The target is a DUF4440 domain-containing protein from Pseudomonadota.

Target sequence: MRIAAFGAALTLTASMAMADAKQEVLDSLHAFNVRFNEYTVTKNVDGLVGLYSDDTLWIEQNKPLVQGQDAVRQTFAFLASKDAVNDHSIDKLVVADDGSLAVMVGTAIVKVEEFNLDTTGTFLFVLRPHEDSWQIVTDMWHQHQPHDTQQ

Starting binder sequence: MTEKYRKQVDATADQVIAAAENGEDGSDINMMELLELTAAASDELEADGDNELADKLKMMKGDGDKLGDEARKAFIDELAEYLIKKRA

All structures and binding effects described here came from computation, and none was measured.

The first design, Ala39→Trp + Lys61→Gln, was predicted to be strongly deleterious relative to the start. Ala39, on the binder's second helix, had nestled against target Phe78 and Phe115, while Lys61, on the third, had only grazed target Asn116. The variant could not be placed reliably on the target. Tryptophan may have been too large for the space beside those rings, although the edits were not tested separately.

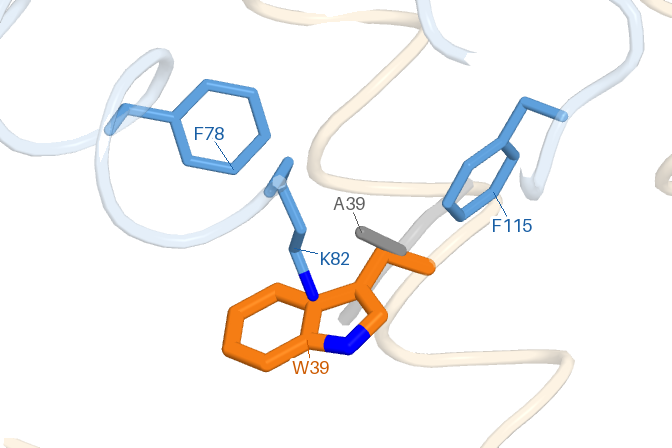
Binder Ala39→Trp, with the old side chain in gray, the new one in orange, and target Phe78, Lys82 and Phe115 in blue. Dashes in these pictures mark polar contacts in a single prediction; the description keeps to bonds found in a majority of the models.

Gln8→Thr + Gly62→Asp, also made on the start, was predicted to be deleterious. Gln8 in the binder's first helix had brushed target Lys63 and Gln74, and Gly62 in the third had lain at the edge of target Leu117, Asp118 and Pro146. With such light contacts beforehand and an uncertain binding mode afterwards, the cause remained unclear.

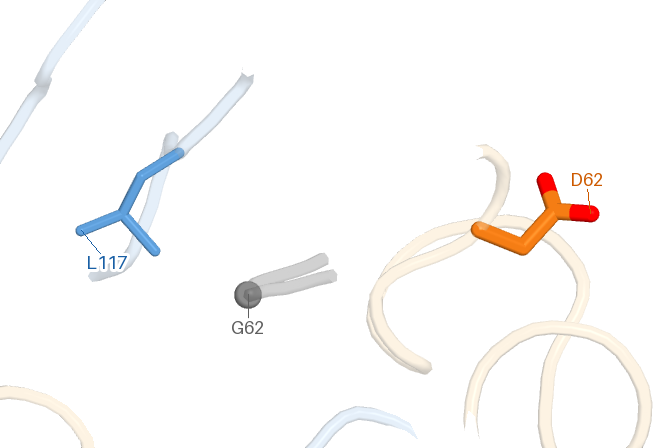
Binder Gly62→Asp near target Leu117, with the variant superimposed on the starting pose.

The single edit Ile29→Asn was predicted to be strongly deleterious. This binder loop residue had made no consistent contact with the target, so the contacts did not explain why the variant lacked a dependable pose. Possibly the isoleucine's hydrophobic side chain helped to organize the loop leading into the second helix.

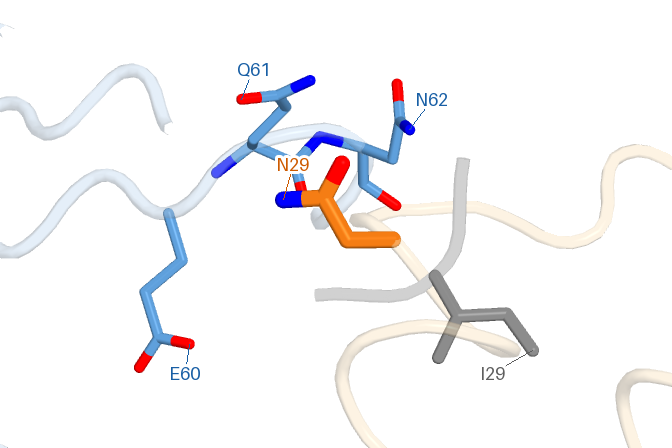
Binder Ile29→Asn overlaid on the starting pose, with target Glu60, Gln61 and Asn62.

For Glu36→Asp, the predicted effect was strongly deleterious. Binder Glu36 had rested against target Phe78 from the second helix, and the variant gave no trustworthy complex. Aspartate keeps the charge but is a methylene shorter, which suggested that the aliphatic stem reaching the ring was what mattered.

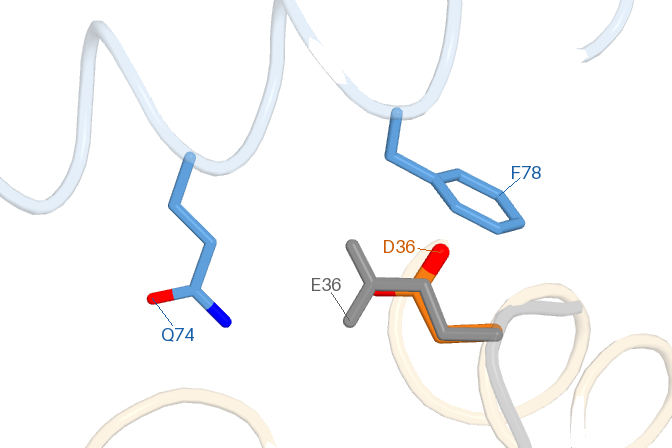
Binder Glu36→Asp overlaid on the starting pose, beside target Gln74 and Phe78.

Glu36→Lys + Gly64→Ala was predicted to be beneficial and replaced the start as the current lead. Binder Lys36 still lay against target Phe78, consistent with a need for length more than for negative charge. In the third helix, Ala64 lightly touched target Pro146, where glycine had made no steady contact, and alanine may also have stabilized the helix. Binder Gly62 gained a main-chain hydrogen bond to the backbone of target Phe115, while binder Tyr5 lost its packing against target Gln74. Either edit could have supplied the gain, and both were carried forward.

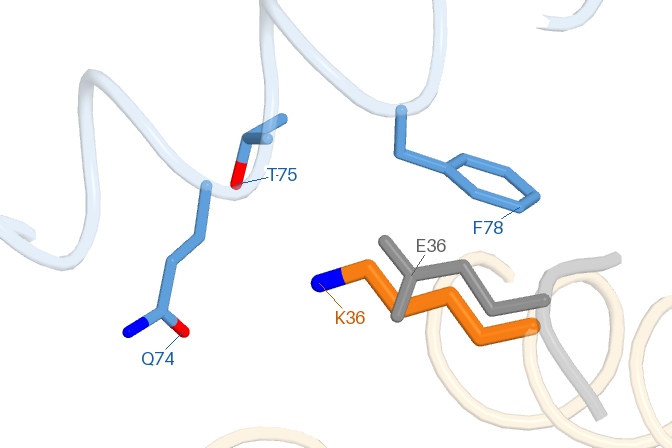
Binder Glu36→Lys with target Gln74, Thr75 and Phe78.

On that background, Arg72→Leu was predicted to be strongly deleterious. Arg72, in the binder's fourth helix, had only skimmed target Gln145 and Pro146, yet the variant could not be positioned with any certainty. Those faint contacts did not account for so large an effect.

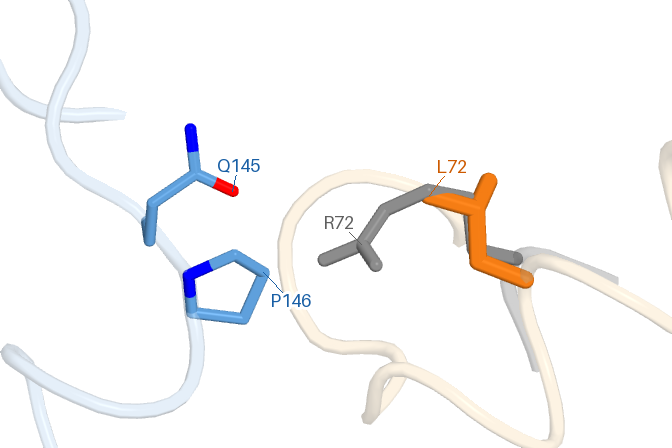
Binder Arg72→Leu near target Gln145 and Pro146, superimposed on the earlier design's pose.

Met31→Ser + Leu35→Ala came out as strongly deleterious in the prediction. In the binder's second helix, Ser31 hydrogen-bonded to target Gln143, against which methionine had packed. Binder Leu35 had spanned target Phe78, Phe115 and Leu117, whereas alanine reached only Phe78. New hydrogen bonds, from the backbone of binder Ser27 to target Asn62 and from binder Asp69 to target His147, apparently could not make up for the lost hydrophobic burial.

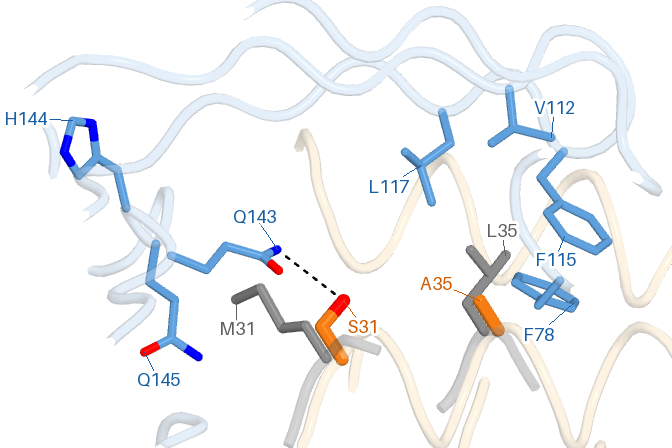
Binder Met31→Ser + Leu35→Ala among target Phe78, Val112, Phe115, Leu117, Gln143, His144 and Gln145.

Ile29→Arg + Gly68→Tyr was predicted to be strongly deleterious too. Both sat in binder loops, where Ile29 had brushed target Asn62 and Gly68 had brushed target Pro146, and no reliable complex emerged. The result echoed the earlier loss of Ile29, though replacing a flexible loop glycine with tyrosine could have been costly as well.

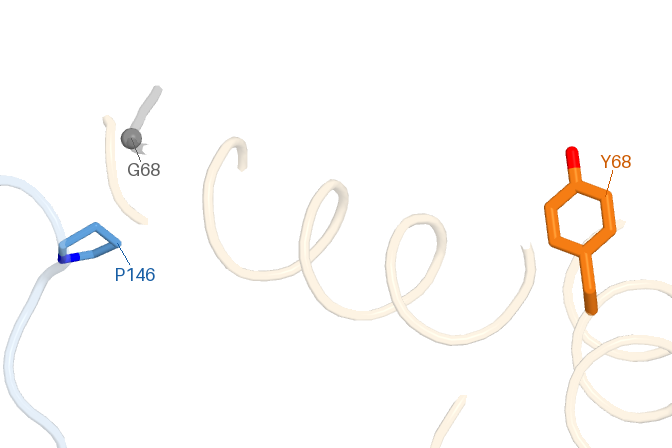
Binder Gly68→Tyr beside target Pro146, overlaid on the earlier design's pose.

The design with Ala39→Glu + Lys66→Gln was predicted to be deleterious. Binder Glu39 formed a salt bridge with target Lys82 and stayed against target Phe115, but gave up alanine's contact with Phe78. In the third helix, Lys66 had hydrogen-bonded to the backbone and side chain of target Asn116, while glutamine found no regular partner. Binder Leu35 also left target Leu117. Together these losses seemingly outweighed both the salt bridge and the relief of a like-charge approach between binder Glu46 and target Glu114.

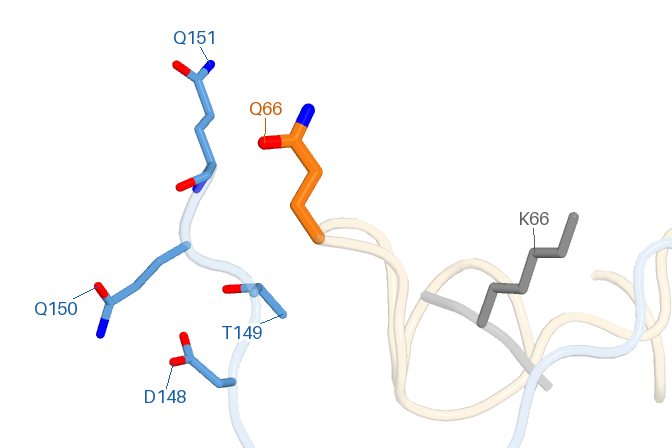
Binder Lys66→Gln with target Asp148, Thr149, Gln150 and Gln151, the earlier binder superimposed on the new pose.

Glu33→Asp was predicted to be beneficial, and this design became the current lead. Near the start of the binder's second helix, aspartate did what glutamate had done, lying against target Lys63 and forming a salt bridge with it, close to the like-charged target Glu60. Binder Tyr5 regained its contact with target Gln74. The unchanged local contacts did not explain the gain, though a shorter side chain might hold the same ion pair at a lower entropic cost.

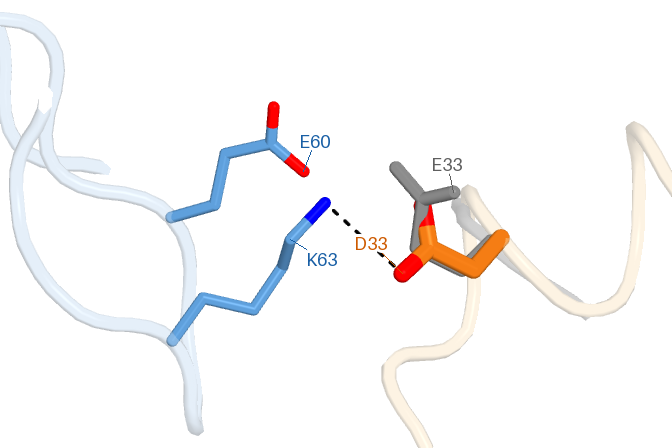
Binder Glu33→Asp with target Glu60 and Lys63.

Adding Tyr5→Glu + Lys61→Phe was also predicted to be beneficial, and both edits passed into the current lead. Binder Lys61 had only skirted target Phe115 and Leu117, whereas phenylalanine settled against both. Binder Glu5 kept just a trace of tyrosine's contact with target Gln74. Packing shifted around target Leu117, which now met binder Met31 and Asp65 in place of Leu35, and Asp65 stopped packing against target Thr119. An aromatic ring on this hydrophobic patch was a plausible source of the gain, but it was not isolated.

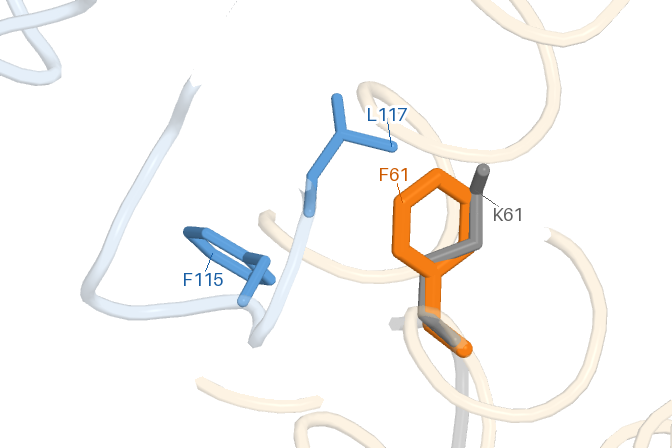
Binder Lys61→Phe with target Phe115 and Leu117.

Against that lead, Asp28→Thr + Gly62→Asn was predicted to be deleterious. The backbone of binder loop residue Asp28 had hydrogen-bonded to target Asn62, which threonine merely grazed. The binder's new Asn62 leaned on target Asn116 but lost glycine's backbone bond to target Phe115. Hydrogen bonds from binder Met59 and Asp63 to target Asn116 also went, as did the packing of binder Asp65 on target Leu117. New salt bridges, from binder Lys4 and Asp43 to target Asp70 and Lys82 respectively, apparently did not compensate.

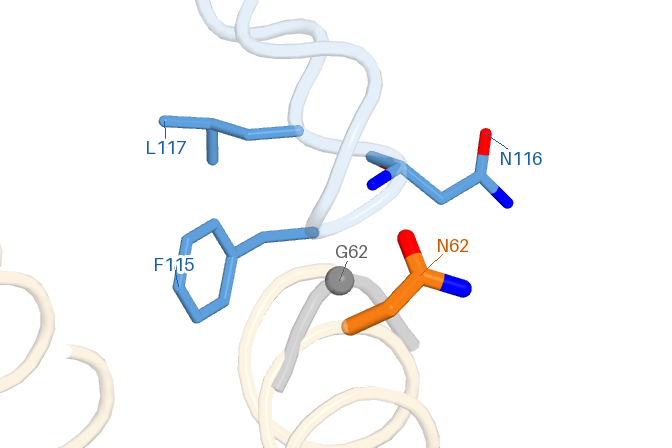
Binder Gly62→Asn beside target Phe115, Asn116 and Leu117.

Lys4→Asn + Ser27→Leu was predicted to be neutral and was not retained. In the binder's first helix, position 4 exchanged a glancing contact with target Asp70 for one with Gln74. In the loop, Leu27 brushed target Asn62, as serine had, and also Gln145. Binder Asn30 gained a hydrogen bond to target Glu60, but the edited positions seemed too peripheral to matter much.

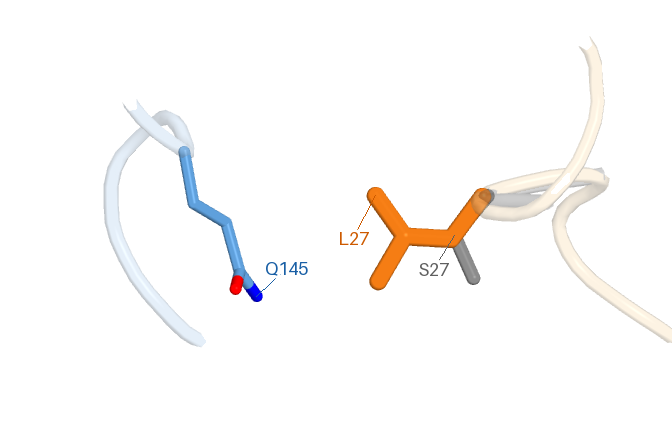
Binder Ser27→Leu near target Gln145.

A strongly deleterious effect was predicted for Gln8→Phe + Asn30→Tyr. Binder position 8 remained in marginal contact with target Lys63. Binder loop residue Asn30 had hydrogen-bonded to the backbone of target Gln61 and rested on Lys63, whereas tyrosine lay against target Glu60, Gln61 and Trp141. Binder Asp33 lost its packing on target Lys63, and binder Met59 and Gly62 lost their backbone bonds to target Asn116 and Phe115. The added bulk may have shifted the whole binder.

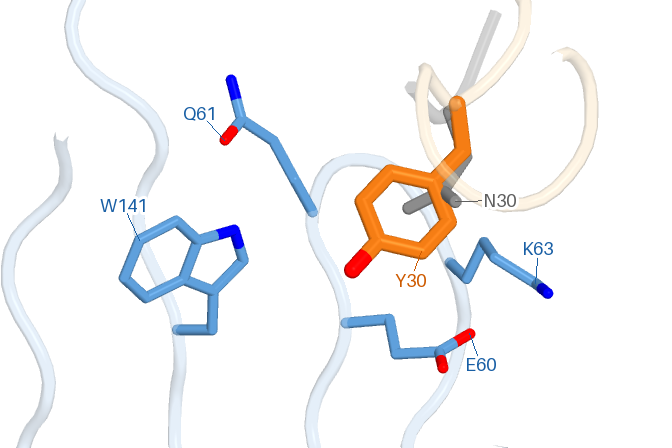
Binder Asn30→Tyr among target Glu60, Gln61, Lys63 and Trp141.

Gly62→Trp, made alone, was predicted to be strongly deleterious. The tryptophan lay against target Asn116 and hydrogen-bonded to its backbone, but the main-chain bond to target Phe115 disappeared. So did the bonds from binder Met59 and Asp63 to target Asn116, and the contact of binder Met31 with target Leu117. Alongside the aspartate and asparagine designs, this suggested that a side chain here kept the two backbones from approaching closely.

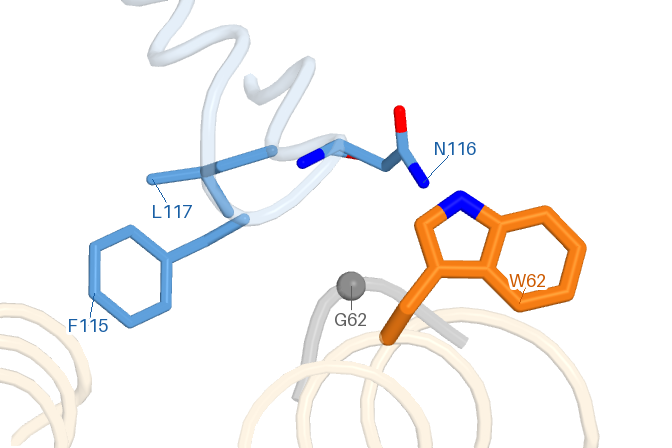
Binder Gly62→Trp beside target Phe115, Asn116 and Leu117.

With Asn30→Ser + Lys66→Asp, the predicted effect was deleterious. Binder Ser30 stayed against target Lys63 but lacked the hydrogen bond to the target's Gln61 backbone. Binder Asp66 only grazed target Pro146, giving up lysine's bonds to target Asn116, and binder Met59 and Asp63 let go of that residue too. Both replacements of Lys66 had thus disengaged it from Asn116, perhaps because the contact required a long hydrogen-bond donor.

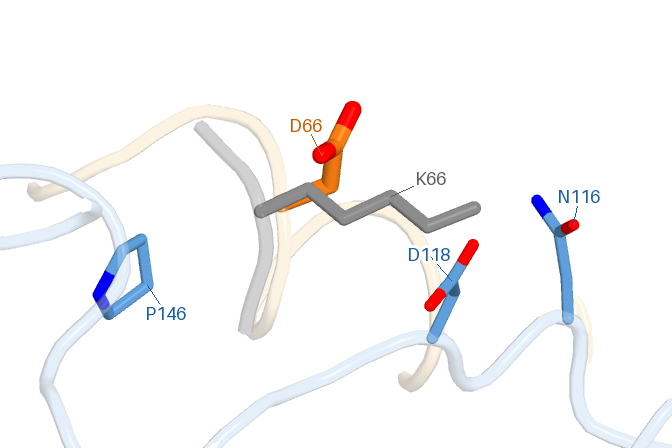
Binder Lys66→Asp with target Asn116, Asp118 and Pro146.

The charge reversal Asp28→Lys was predicted to be neutral, leaving the current lead in place. The binder's backbone hydrogen bond to target Asn62 faded to a light touch, so neither that bond nor the charge appeared essential. By inference, Gly62→Asn was the likelier cause of the loss when it was paired with Asp28→Thr.

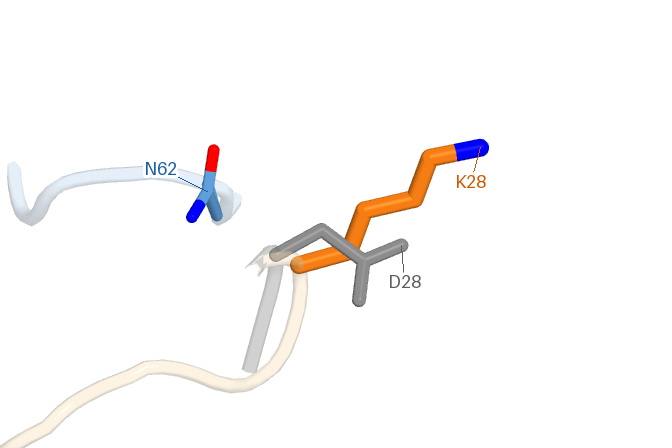
Binder Asp28→Lys near target Asn62.

Met31→Phe + Lys58→Arg was predicted to be deleterious. Binder Phe31 kept methionine's contacts with target Leu117 and Gln143 and added Thr119. In the third helix, Arg58 lay against target Glu114 and Phe115 and formed a salt bridge to Glu114, just as lysine had. Binder Lys4 gained a salt bridge to target Asp70, and binder Asn30 a hydrogen bond to target Glu60. The contacts offered no explanation for the decline.

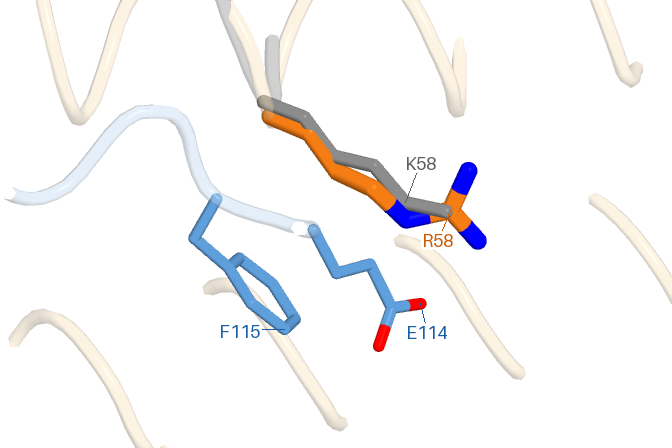
Binder Lys58→Arg with target Glu114 and Phe115.

The best design overall carried Tyr5→Glu + Glu33→Asp + Glu36→Lys + Lys61→Phe + Gly64→Ala. Together these edits were predicted to be strongly beneficial relative to the start, and the interface was modelled with confidence.

Final binder sequence: MTEKERKQVDATADQVIAAAENGEDGSDINMMDLLKLTAAASDELEADGDNELADKLKMMFGDADKLGDEARKAFIDELAEYLIKKRA

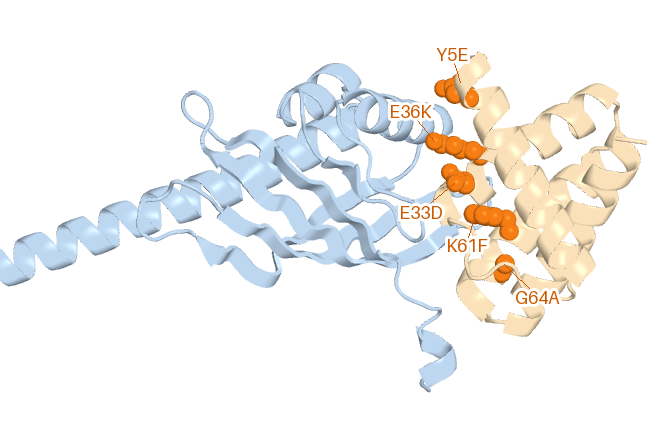
The whole final complex, with the target in pale blue, the binder in pale orange and the side chains that differ from the start as orange spheres.

The predictions favored a binder that covered the target's hydrophobic Phe78, Leu79, Phe115 and Leu117 with well-fitted side chains. The binder's second helix supplied Met31, Met32, Leu35, Thr38, a small Ala39 and a long-stemmed residue such as lysine at 36. Its third helix added an aromatic ring at 61 and Lys58, which lay on target Phe115 and paired with target Glu114.

Around that patch, they favored precisely placed polar contacts. Glycine at binder position 62 allowed a backbone bond to target Phe115, while binder Lys66, Asp63 and the Met59 backbone held target Asn116. Binder Asn30 bonded to the backbone of target Gln61, and a short acidic residue at binder position 33 paired with target Lys63.

Binder positions 4, 27 and 28 tolerated the edits tried, whereas Ile29 and Arg72 were best kept despite their scant contacts. The predictions disfavored a side chain at binder position 62 and shortening at 36. On the less direct evidence of paired edits, they also disfavored bulk at 30 or 39, trimming 31 and 35, and replacing Lys66. Extra salt bridges at the rim did not rescue the modelled designs that had lost their grip on target Phe115 and Asn116.